# Shaping a minibinder against YmcA

The target is YmcA, a cell fate regulator from the Bacillaceae: MTYTKEQIIEKALELADMISNTEEVSFYKKAEEKINGHEKVQGLIAEIKKHQKEAVNLQHYRKHEALKQVEEKIDRLMNEVDEIPLVKEFKQSQTEVNDLLQMIASTISDTVTNKITNSNN

The starting binder has 67 residues and four helices: MPPGWREALDELAQMLKDSDDPSDDAPAVAYVIVAKVLGSLEAVRRWFEENPEDREPAERFLAEIRQ

This is the structural model for those sequences.
């Protein structure tokens, strides 16, 4: 009864702005921009997504021989993407940012869960 | 890492503990933070795939704000 949902969201956005201004997040967003503008990486990603969709259909219709070949193609394409230095850089930065956000989410959840009292305060 | 972020986080967590529905509101707050920081629908979608029990409370909370 003390805080509105809008007030809570406003504070959350304030915290998010602080996190967004860190070097870790700035680096991640710059790497993301480079990935989004990288024609070879985007071409490979599009090809992977096409084959993943094909694999779903093949699994649904139980075409096991064709599915195995498509899965091998996907693996080769993913390895090709992962070998690109910009992609390695991006994945590392993504992991660091995700770890930070997971810590924040866990802190919120732990604090709320550990205070299992009525809200008459 | 960023200075003052822990203080802001603790303040946010305390505001949630004093709210009407802390357990229901916490997932929505996490969603807002993740979405704002990442700016990517893919990352937000992945977050809820890893925490499917939080999806419905988060959507309910956000719907109340929009109305």
């Amino acid at each position: 009864m003390t805080y509105t949902k809008e007030q809570i969201i406003e504070k959350a956005l304030e915290l998010a702005d602080m996190i967004s201004n860190t070097e870790e997040v700035s680096f991640y967003k710059k790497a993301e921009e480079k990935i989004n503008g990288h024609e070879k990486v985007q071409g490979l990603i599009a090809e992977i997504k096409k084959h993943q969709k094909e694999a779903v259909n093949l699994q649904h219709y139980r075409k096991h021989e064709a599915l195995k070949q498509v899965e091998e193609k996907i693996d080769r394409l993913m390895n090709e993407v992962d070998e690109i230095p910009l992609v390695k850089e991006f994945k590392q930065s993504q992991t660091e940012v995700n770890d930070l956000l997971q810590m924040i989410a866990s802190t919120i959840s732990d604090t709320v869960t550990n205070k299992i009292t009525n809200s008459n305060n | 890492m960023p200075p003052g972020w822990r203080e802001a986080l603790d303040e946010l967590a305390q505001m949630l503990k004093d709210s009407d529905d802390p357990s229901d509101d916490a997932p929505a707050v996490a969603y807002v933070i993740v979405a704002k920081v990442l700016g990517s629908l893919e990352a937000v979608r992945r977050w809820f795939e890893e925490n499917p029990e939080d999806r419905e409370p988060a959507e309910r909370f956000l719907a109340e704000i929009r109305q």

The site is mostly helical. It spans the target's N-terminal stretch, including I8, A12, L15 and I19, and a C-terminal stretch that includes L101, I104, I108 and T111. Charged and polar residues lie along its borders.

Every structure and binding outcome here comes from computation, and none is measured. Each variant is built on the best design so far and compared with it.

## Helix 1 and the target's N-terminal helix

Could L12->I with S19->G cost the binder some of its grip?

Result: No, the predicted grip stays about as before. Like leucine, I12 rests against target K11 and A12, and it also reaches L15. The binder's loop residue S19 only grazes target I8, so glycine has little contact to lose. The starting design stays in place.

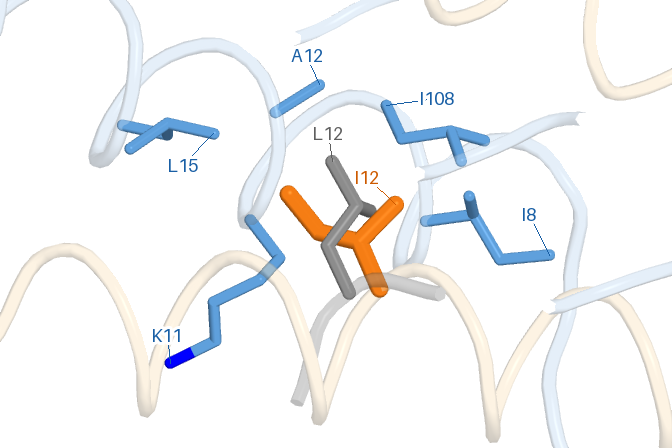
L12->I near target I8, K11, A12, L15 and I108, with the old side chain gray, the new one orange and target residues blue. Dashes in these pictures mark polar contacts in a single prediction; the discussion ignores those that don't recur across predictions.

Would you keep the A8->I variant or drop it?

Result: Either way; predicted binding hardly shifts. In helix 1, alanine just brushes target L15 and M18, while isoleucine settles against them and against K11 and E14. The extra contact brings no clear gain, and alanine stays.

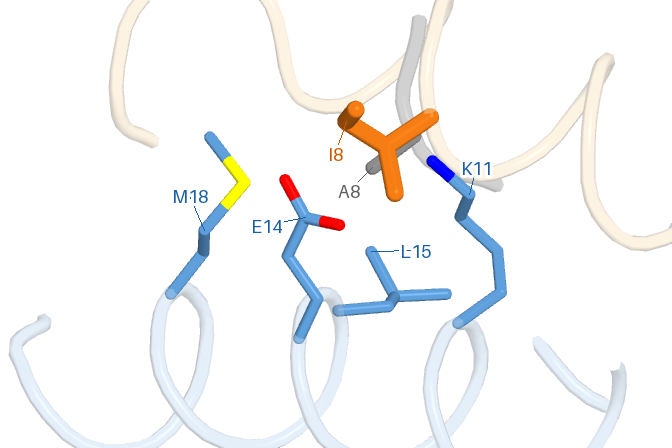
A8->I beside target K11, E14, L15 and M18.

Does W5->Y undermine what the starting design does well?

Result: No, it is predicted to keep pace. Tryptophan, early in helix 1, leans on target M103, whereas tyrosine meets L15 and I104. Either aromatic ring seems to suit this greasy patch. W5 is retained.

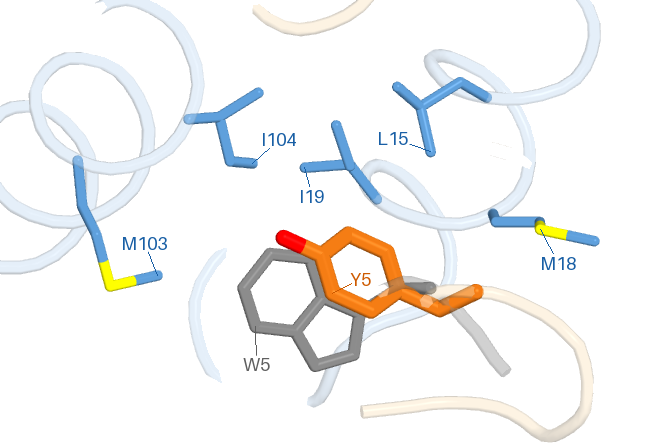
W5->Y among target L15, M18, I19, M103 and I104.

## The central helix and its flanks

Could I33->M with V37->H cost the binder some of its hold?

Result: Yes, the modelled hold loosens. In helix 2, V37 nestles among target A16, I19, V25 and L101. Histidine keeps only A16 of these, hydrogen bonding instead to target D17 and S20. Position 33 moves from target A12 to I9 and L13, and the whole binder shifts. Trading a hydrophobic anchor for polar bonds may be the trouble, though either replacement could contribute.

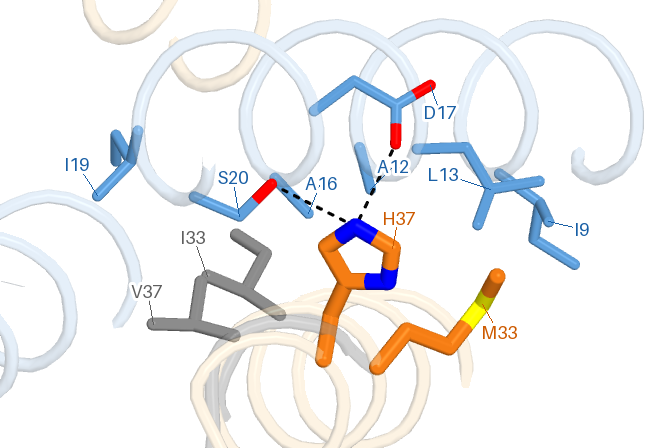
V37->H and I33->M near target I9, A12, L13, A16, D17, I19 and S20.

Is the A8->L variant one to keep or drop?

Result: Either way; computed binding is about the same. Leucine covers target K11, E14, L15 and M18, just as isoleucine does. This partly charged edge appears to accept bulk without rewarding it, and A8 remains.

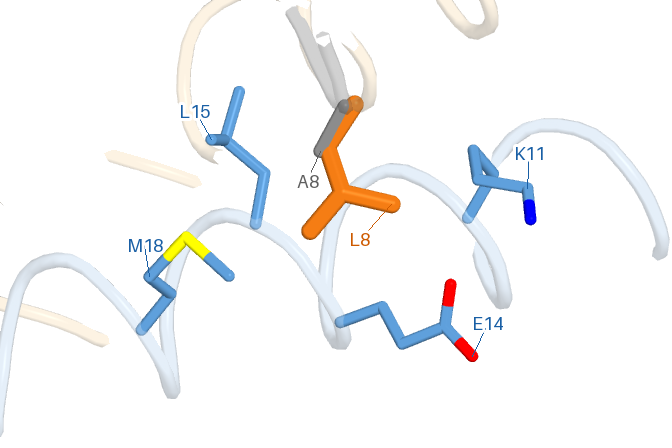
A8->L beside target K11, E14, L15 and M18.

Does D54->H undermine the existing interface?

Result: No, it builds on it, with better predicted binding. Aspartate in helix 4 has no lasting contact with the target. Histidine hydrogen bonds to target Q102 and lies against A105. A ring with both polar nitrogens and a flat face plausibly suits an amide next to a methyl group. This becomes the best design so far, and H54 carries forward.

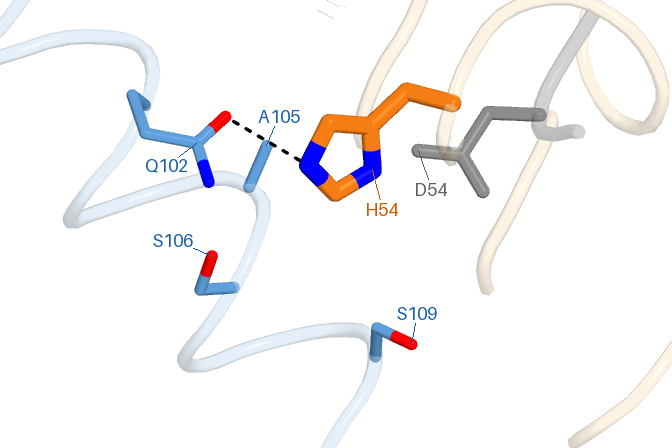
D54->H near target Q102, A105, S106 and S109, with the old binder overlaid on the new pose.

Could V29->L weaken the binder's grip?

Result: Yes, the grip is predicted to loosen. Valine in helix 2 fits against target A12 and I108. Leucine keeps I108 but leaves A12 for I8 and I9, and binder E11 loses its packing against target K11. The longer side chain may fit poorly in this central spot, so valine stays.

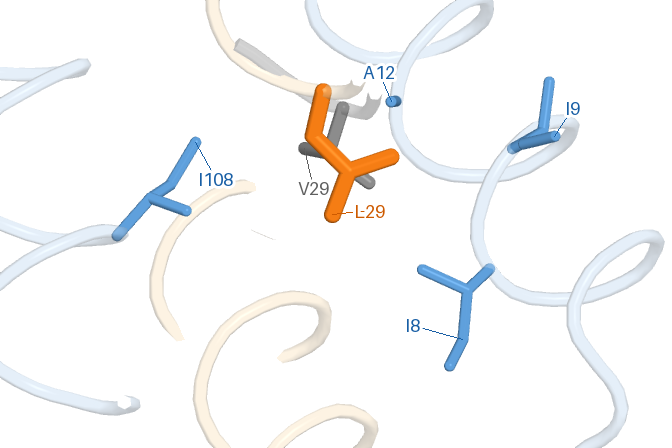
V29->L among target I8, I9, A12 and I108.

Would you keep or drop a variant with V34->L and L38->F?

Result: Drop it; predicted binding suffers. Both helix 2 positions still touch target L101, and F38 keeps target Y28 while adding V97. Farther off, binder L16 and V29 come away from target I108. Added bulk at one end may unseat the other, but the two replacements can't be judged separately.

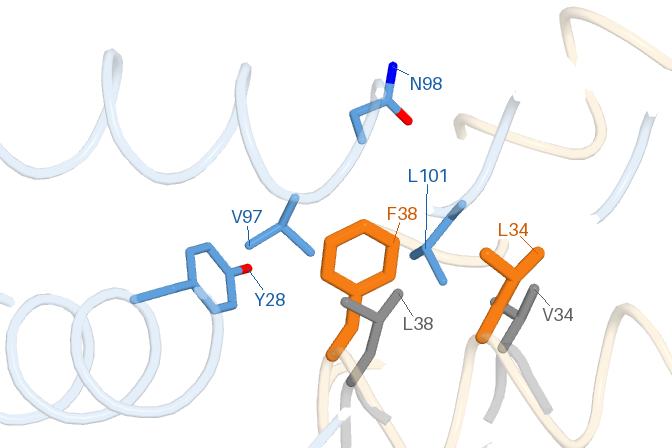
L38->F and V34->L near target Y28, V97, N98 and L101.

## Helices 3 and 4 at the rim

Do A43->F and E64->D together undermine the best design so far?

Result: Yes, in the prediction they do. Alanine in helix 3 only skims target Y28, while phenylalanine rests on Y28 and Q94. In helix 4, D64 forms a salt bridge with target K5, which E64 scarcely reaches. These local gains don't explain the decline, though binder L16 loses target I108 and binder K17 loses target T111.

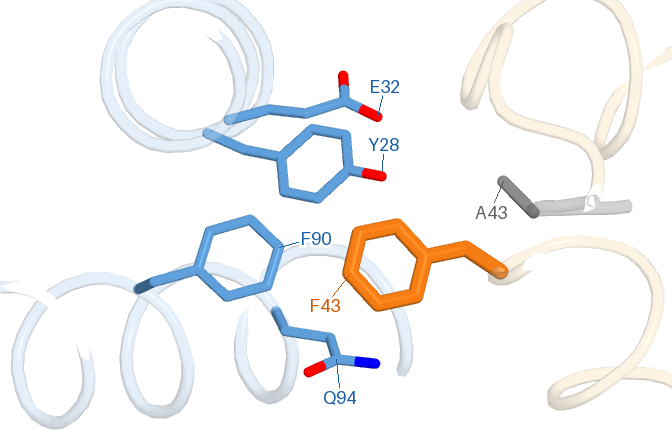
A43->F near target Y28, E32, F90 and Q94.

Could E64->L alone cost the binder some grip?

Result: Yes, the computed grip slackens. Glutamate's faint contact with target K5 disappears, and binder D25 and V29 lose target K5 and I108 respectively. A negative charge near that lysine may help, but so slight a contact says little about the cause. E64 stays.

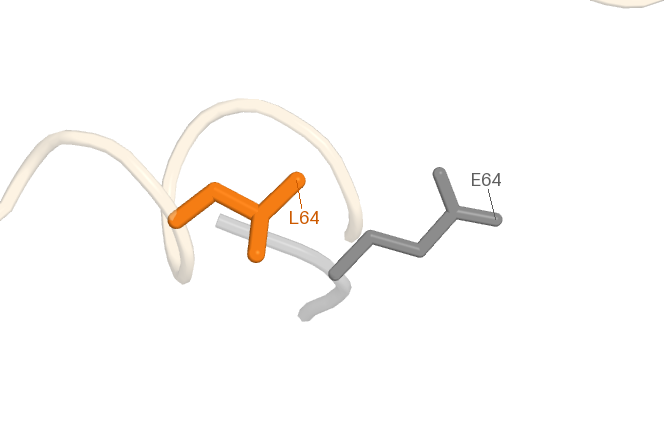
E64->L with the old binder overlaid on the new pose and no target residue close enough to draw.

## Helices 1 and 2 along the main face

Would you keep the L12->F variant or drop it?

Result: Drop it; modelled binding suffers. Phenylalanine retains leucine's contacts with target K11 and A12 and spreads to I8, L15 and I108. Meanwhile binder E11 loses its salt bridge to target K11, and binder V29 loses target I108. Since the isoleucine variant holds level, the ring may simply crowd its neighbors.

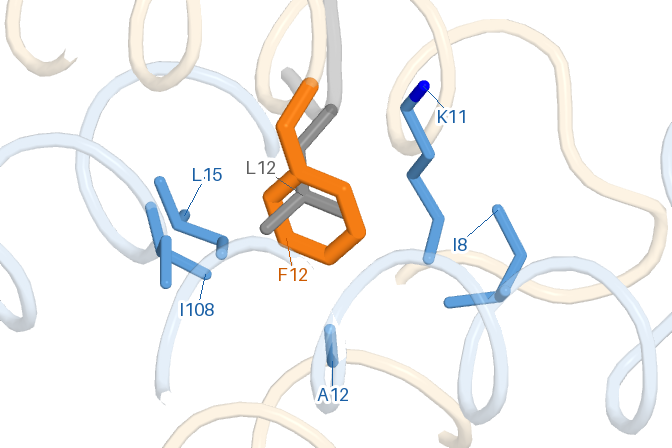
L12->F among target I8, K11, A12, L15 and I108.

Does D24->Y with D25->R undermine the interface?

Result: Yes, predicted binding falls. Near the start of helix 2, D24 forms a salt bridge with target K5, and D25 lies against target K5 and I8. Tyrosine makes no stable contact, and arginine only grazes those residues. Removing both acids and adding a positive charge beside a lysine is a likely cause, though neither replacement is tested alone.

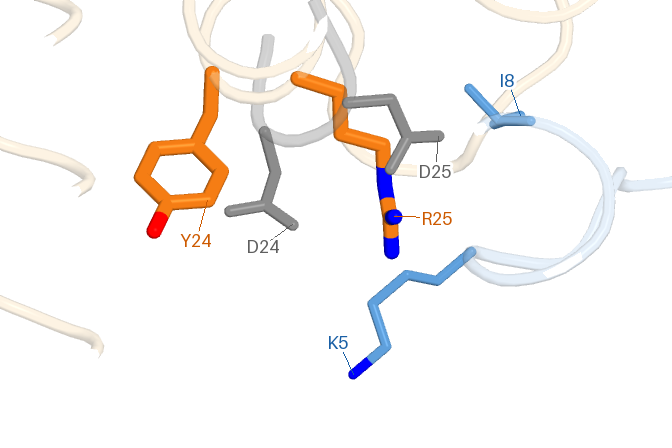
D25->R and D24->Y near target K5 and I8.

Could V37->M with R46->P cost the binder some of its hold?

Result: Yes, the predicted hold loosens drastically. Methionine keeps valine's contacts with target A16, I19 and L101 but loses V25. In helix 3, arginine only brushes target Q94, and proline loses even that. Proline has no backbone amide hydrogen and may disrupt the helix. That could outweigh the modest contact changes, but the blame can't be divided.

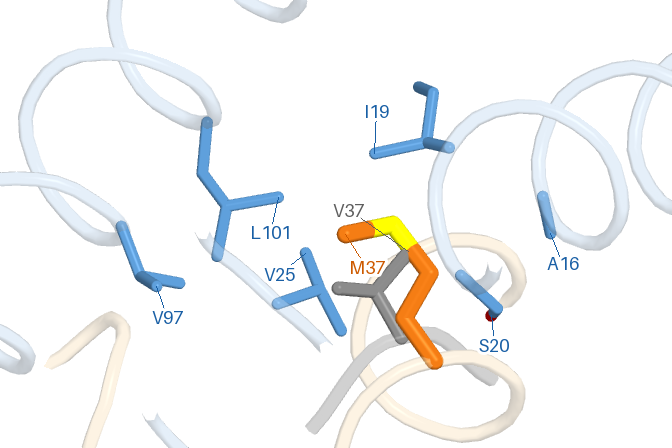
V37->M among target A16, I19, S20, V25, V97 and L101.

Is a variant with M1->Q and A13->I one to keep or drop?

Result: Keep it; predicted binding improves. In helix 1, alanine touches only target T111, while isoleucine also reaches T107 and I108. At the binder's tip, Q1 gives up methionine's contacts with target E24 and L100, and binder W5 gains target L15, I19 and I104. Isoleucine plausibly complements the threonine methyls and I108, though the credit belongs to the pair. Both replacements join H54 in the new best design so far.

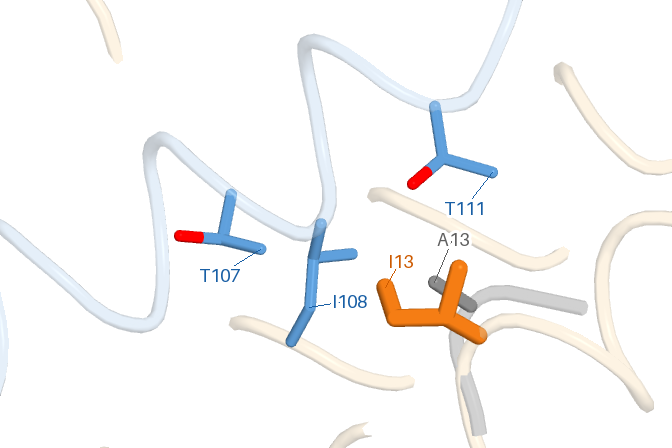
A13->I against target T107, I108 and T111.

Does W5->Y with F61->Y undermine that design?

Result: No, it keeps pace in the prediction. W5 now spans target L15, M18, I19, L100, M103 and I104. Tyrosine keeps L15, I19 and L100 and adds T22, so a smaller ring again seems adequate. In helix 4, either residue at 61 only skims target K5. Neither replacement is adopted.

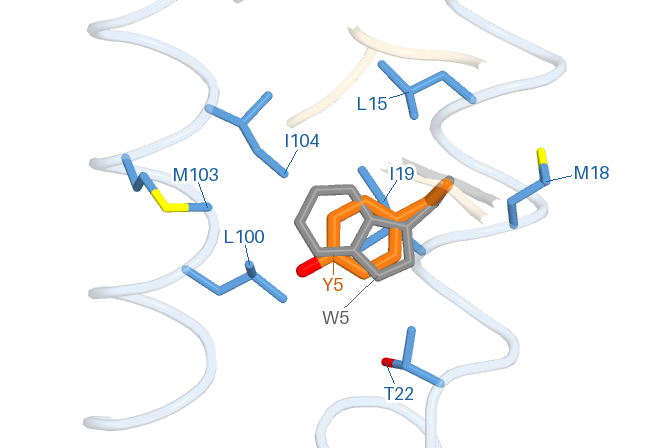
W5->Y among target L15, M18, I19, T22, L100, M103 and I104.

Could I13->Y cost the binder some grip?

Result: No, the expected grip is much as before. Tyrosine keeps target T107 and T111, exchanges I108 for D110 and hydrogen bonds to N114. Its polar tip may make up for the lost hydrophobic contact. I13 stays.

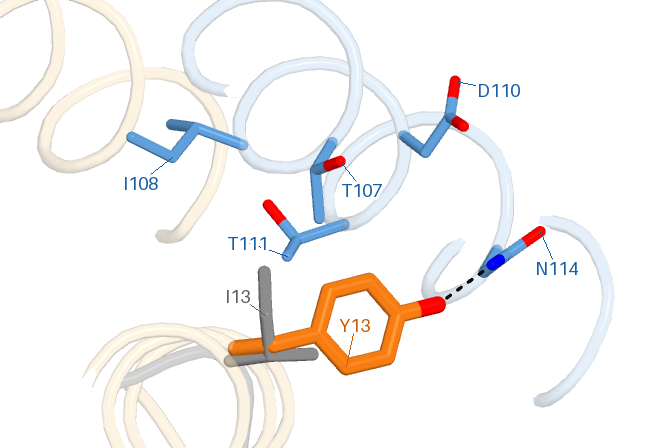
I13->Y near target T107, I108, D110, T111 and N114.

## Around the edges of the site

Would you keep or drop a variant with G4->P and W47->F?

Result: Drop it; computed binding suffers. In helix 3, W47 hydrogen bonds to the backbone of target N98 and covers N98, L101, Q102 and A105. Phenylalanine, lacking the indole NH, loses that bond and the A105 contact. Binder E53 and H54 also lose their bonds to target Q102. Loop position 4 just grazes target M18 either way, so the ring change is the likelier cause, though it isn't isolated.

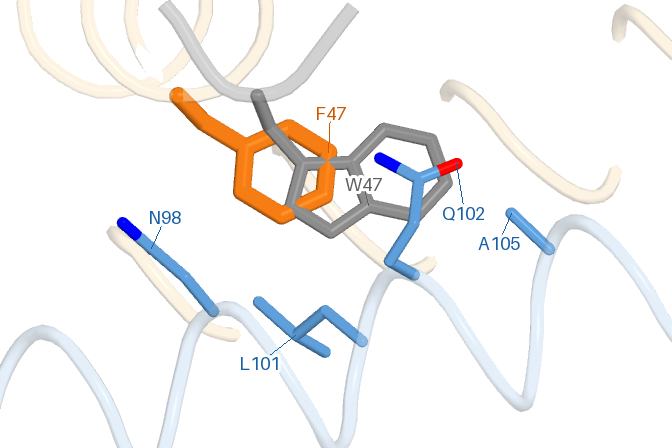
W47->F against target N98, L101, Q102 and A105.

Does D18->N undermine the best design so far?

Result: No, it is predicted to stay level. At the end of helix 1, both residues rest on target Y3 and share a backbone-to-backbone hydrogen bond with it. That bond needs no side-chain charge, which may explain the tolerance. D18 is retained.

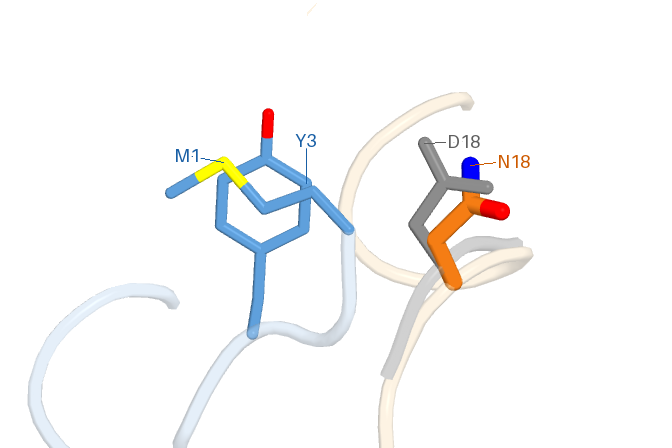
D18->N beside target M1 and Y3.

Could K36->A loosen the binder's grip?

Result: Yes, the predicted grip weakens. Lysine in helix 2 lies against target A16, while alanine only brushes target L13, A16, S20 and K29. Lysine's long hydrocarbon stem probably provides packing that a methyl group can't, so K36 stays.

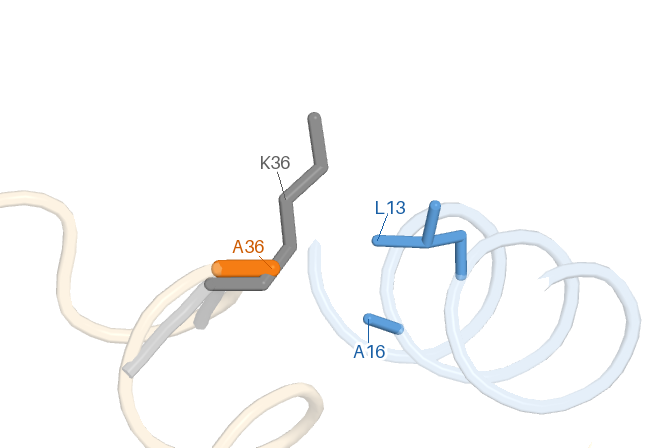
K36->A near target L13 and A16.

## The whole interface

The best design overall carries M1->Q, A13->I and D54->H. It is predicted to bind far better than the start, with a confidently modelled interface.

Its sequence is: QPPGWREALDELIQMLKDSDDPSDDAPAVAYVIVAKVLGSLEAVRRWFEENPEHREPAERFLAEIRQ

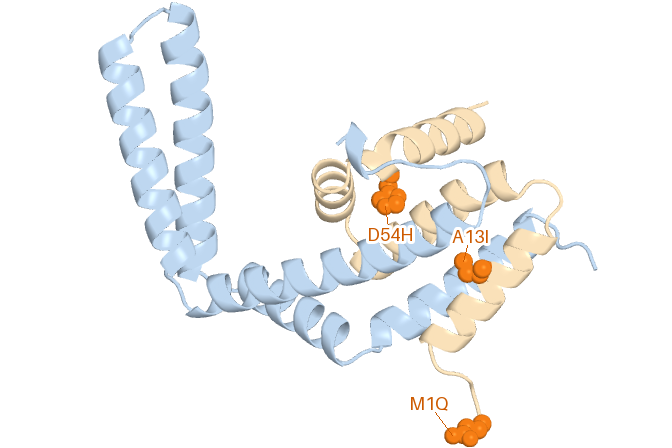
The final complex, with the target pale blue, the binder pale orange and the side chains that differ from the start as orange spheres.

The predictions favor a closely fitted hydrophobic center on this target. On binder helix 1, that means an aromatic at 5, a medium aliphatic at 12, and isoleucine or tyrosine at 13 against target T107 and T111. On helix 2, they favor compact valines at 29, against target A12 and I108, and at 37, against target A16, I19, V25 and L101. V34 and L38 cover target L101, and a long side chain at 36 reaches target A16.

At the rim, the models favor rings that can both pack and hydrogen bond: binder W47 and H54 at the target's N98, Q102 and A105 patch. They also favor keeping the binder's acids near target K5 and K11. Binder positions 8 and 18 tolerate the replacements tried.

The predictions argue against extra bulk at binder positions 12 and 29, leucine at 64 and alanine at 36. Paired replacements suggest, less firmly, avoiding larger residues at 34, 37 and 38, proline in helix 3 and positive charge beside target K5. Above all, they favor side chains that add contact while leaving their neighbors well seated.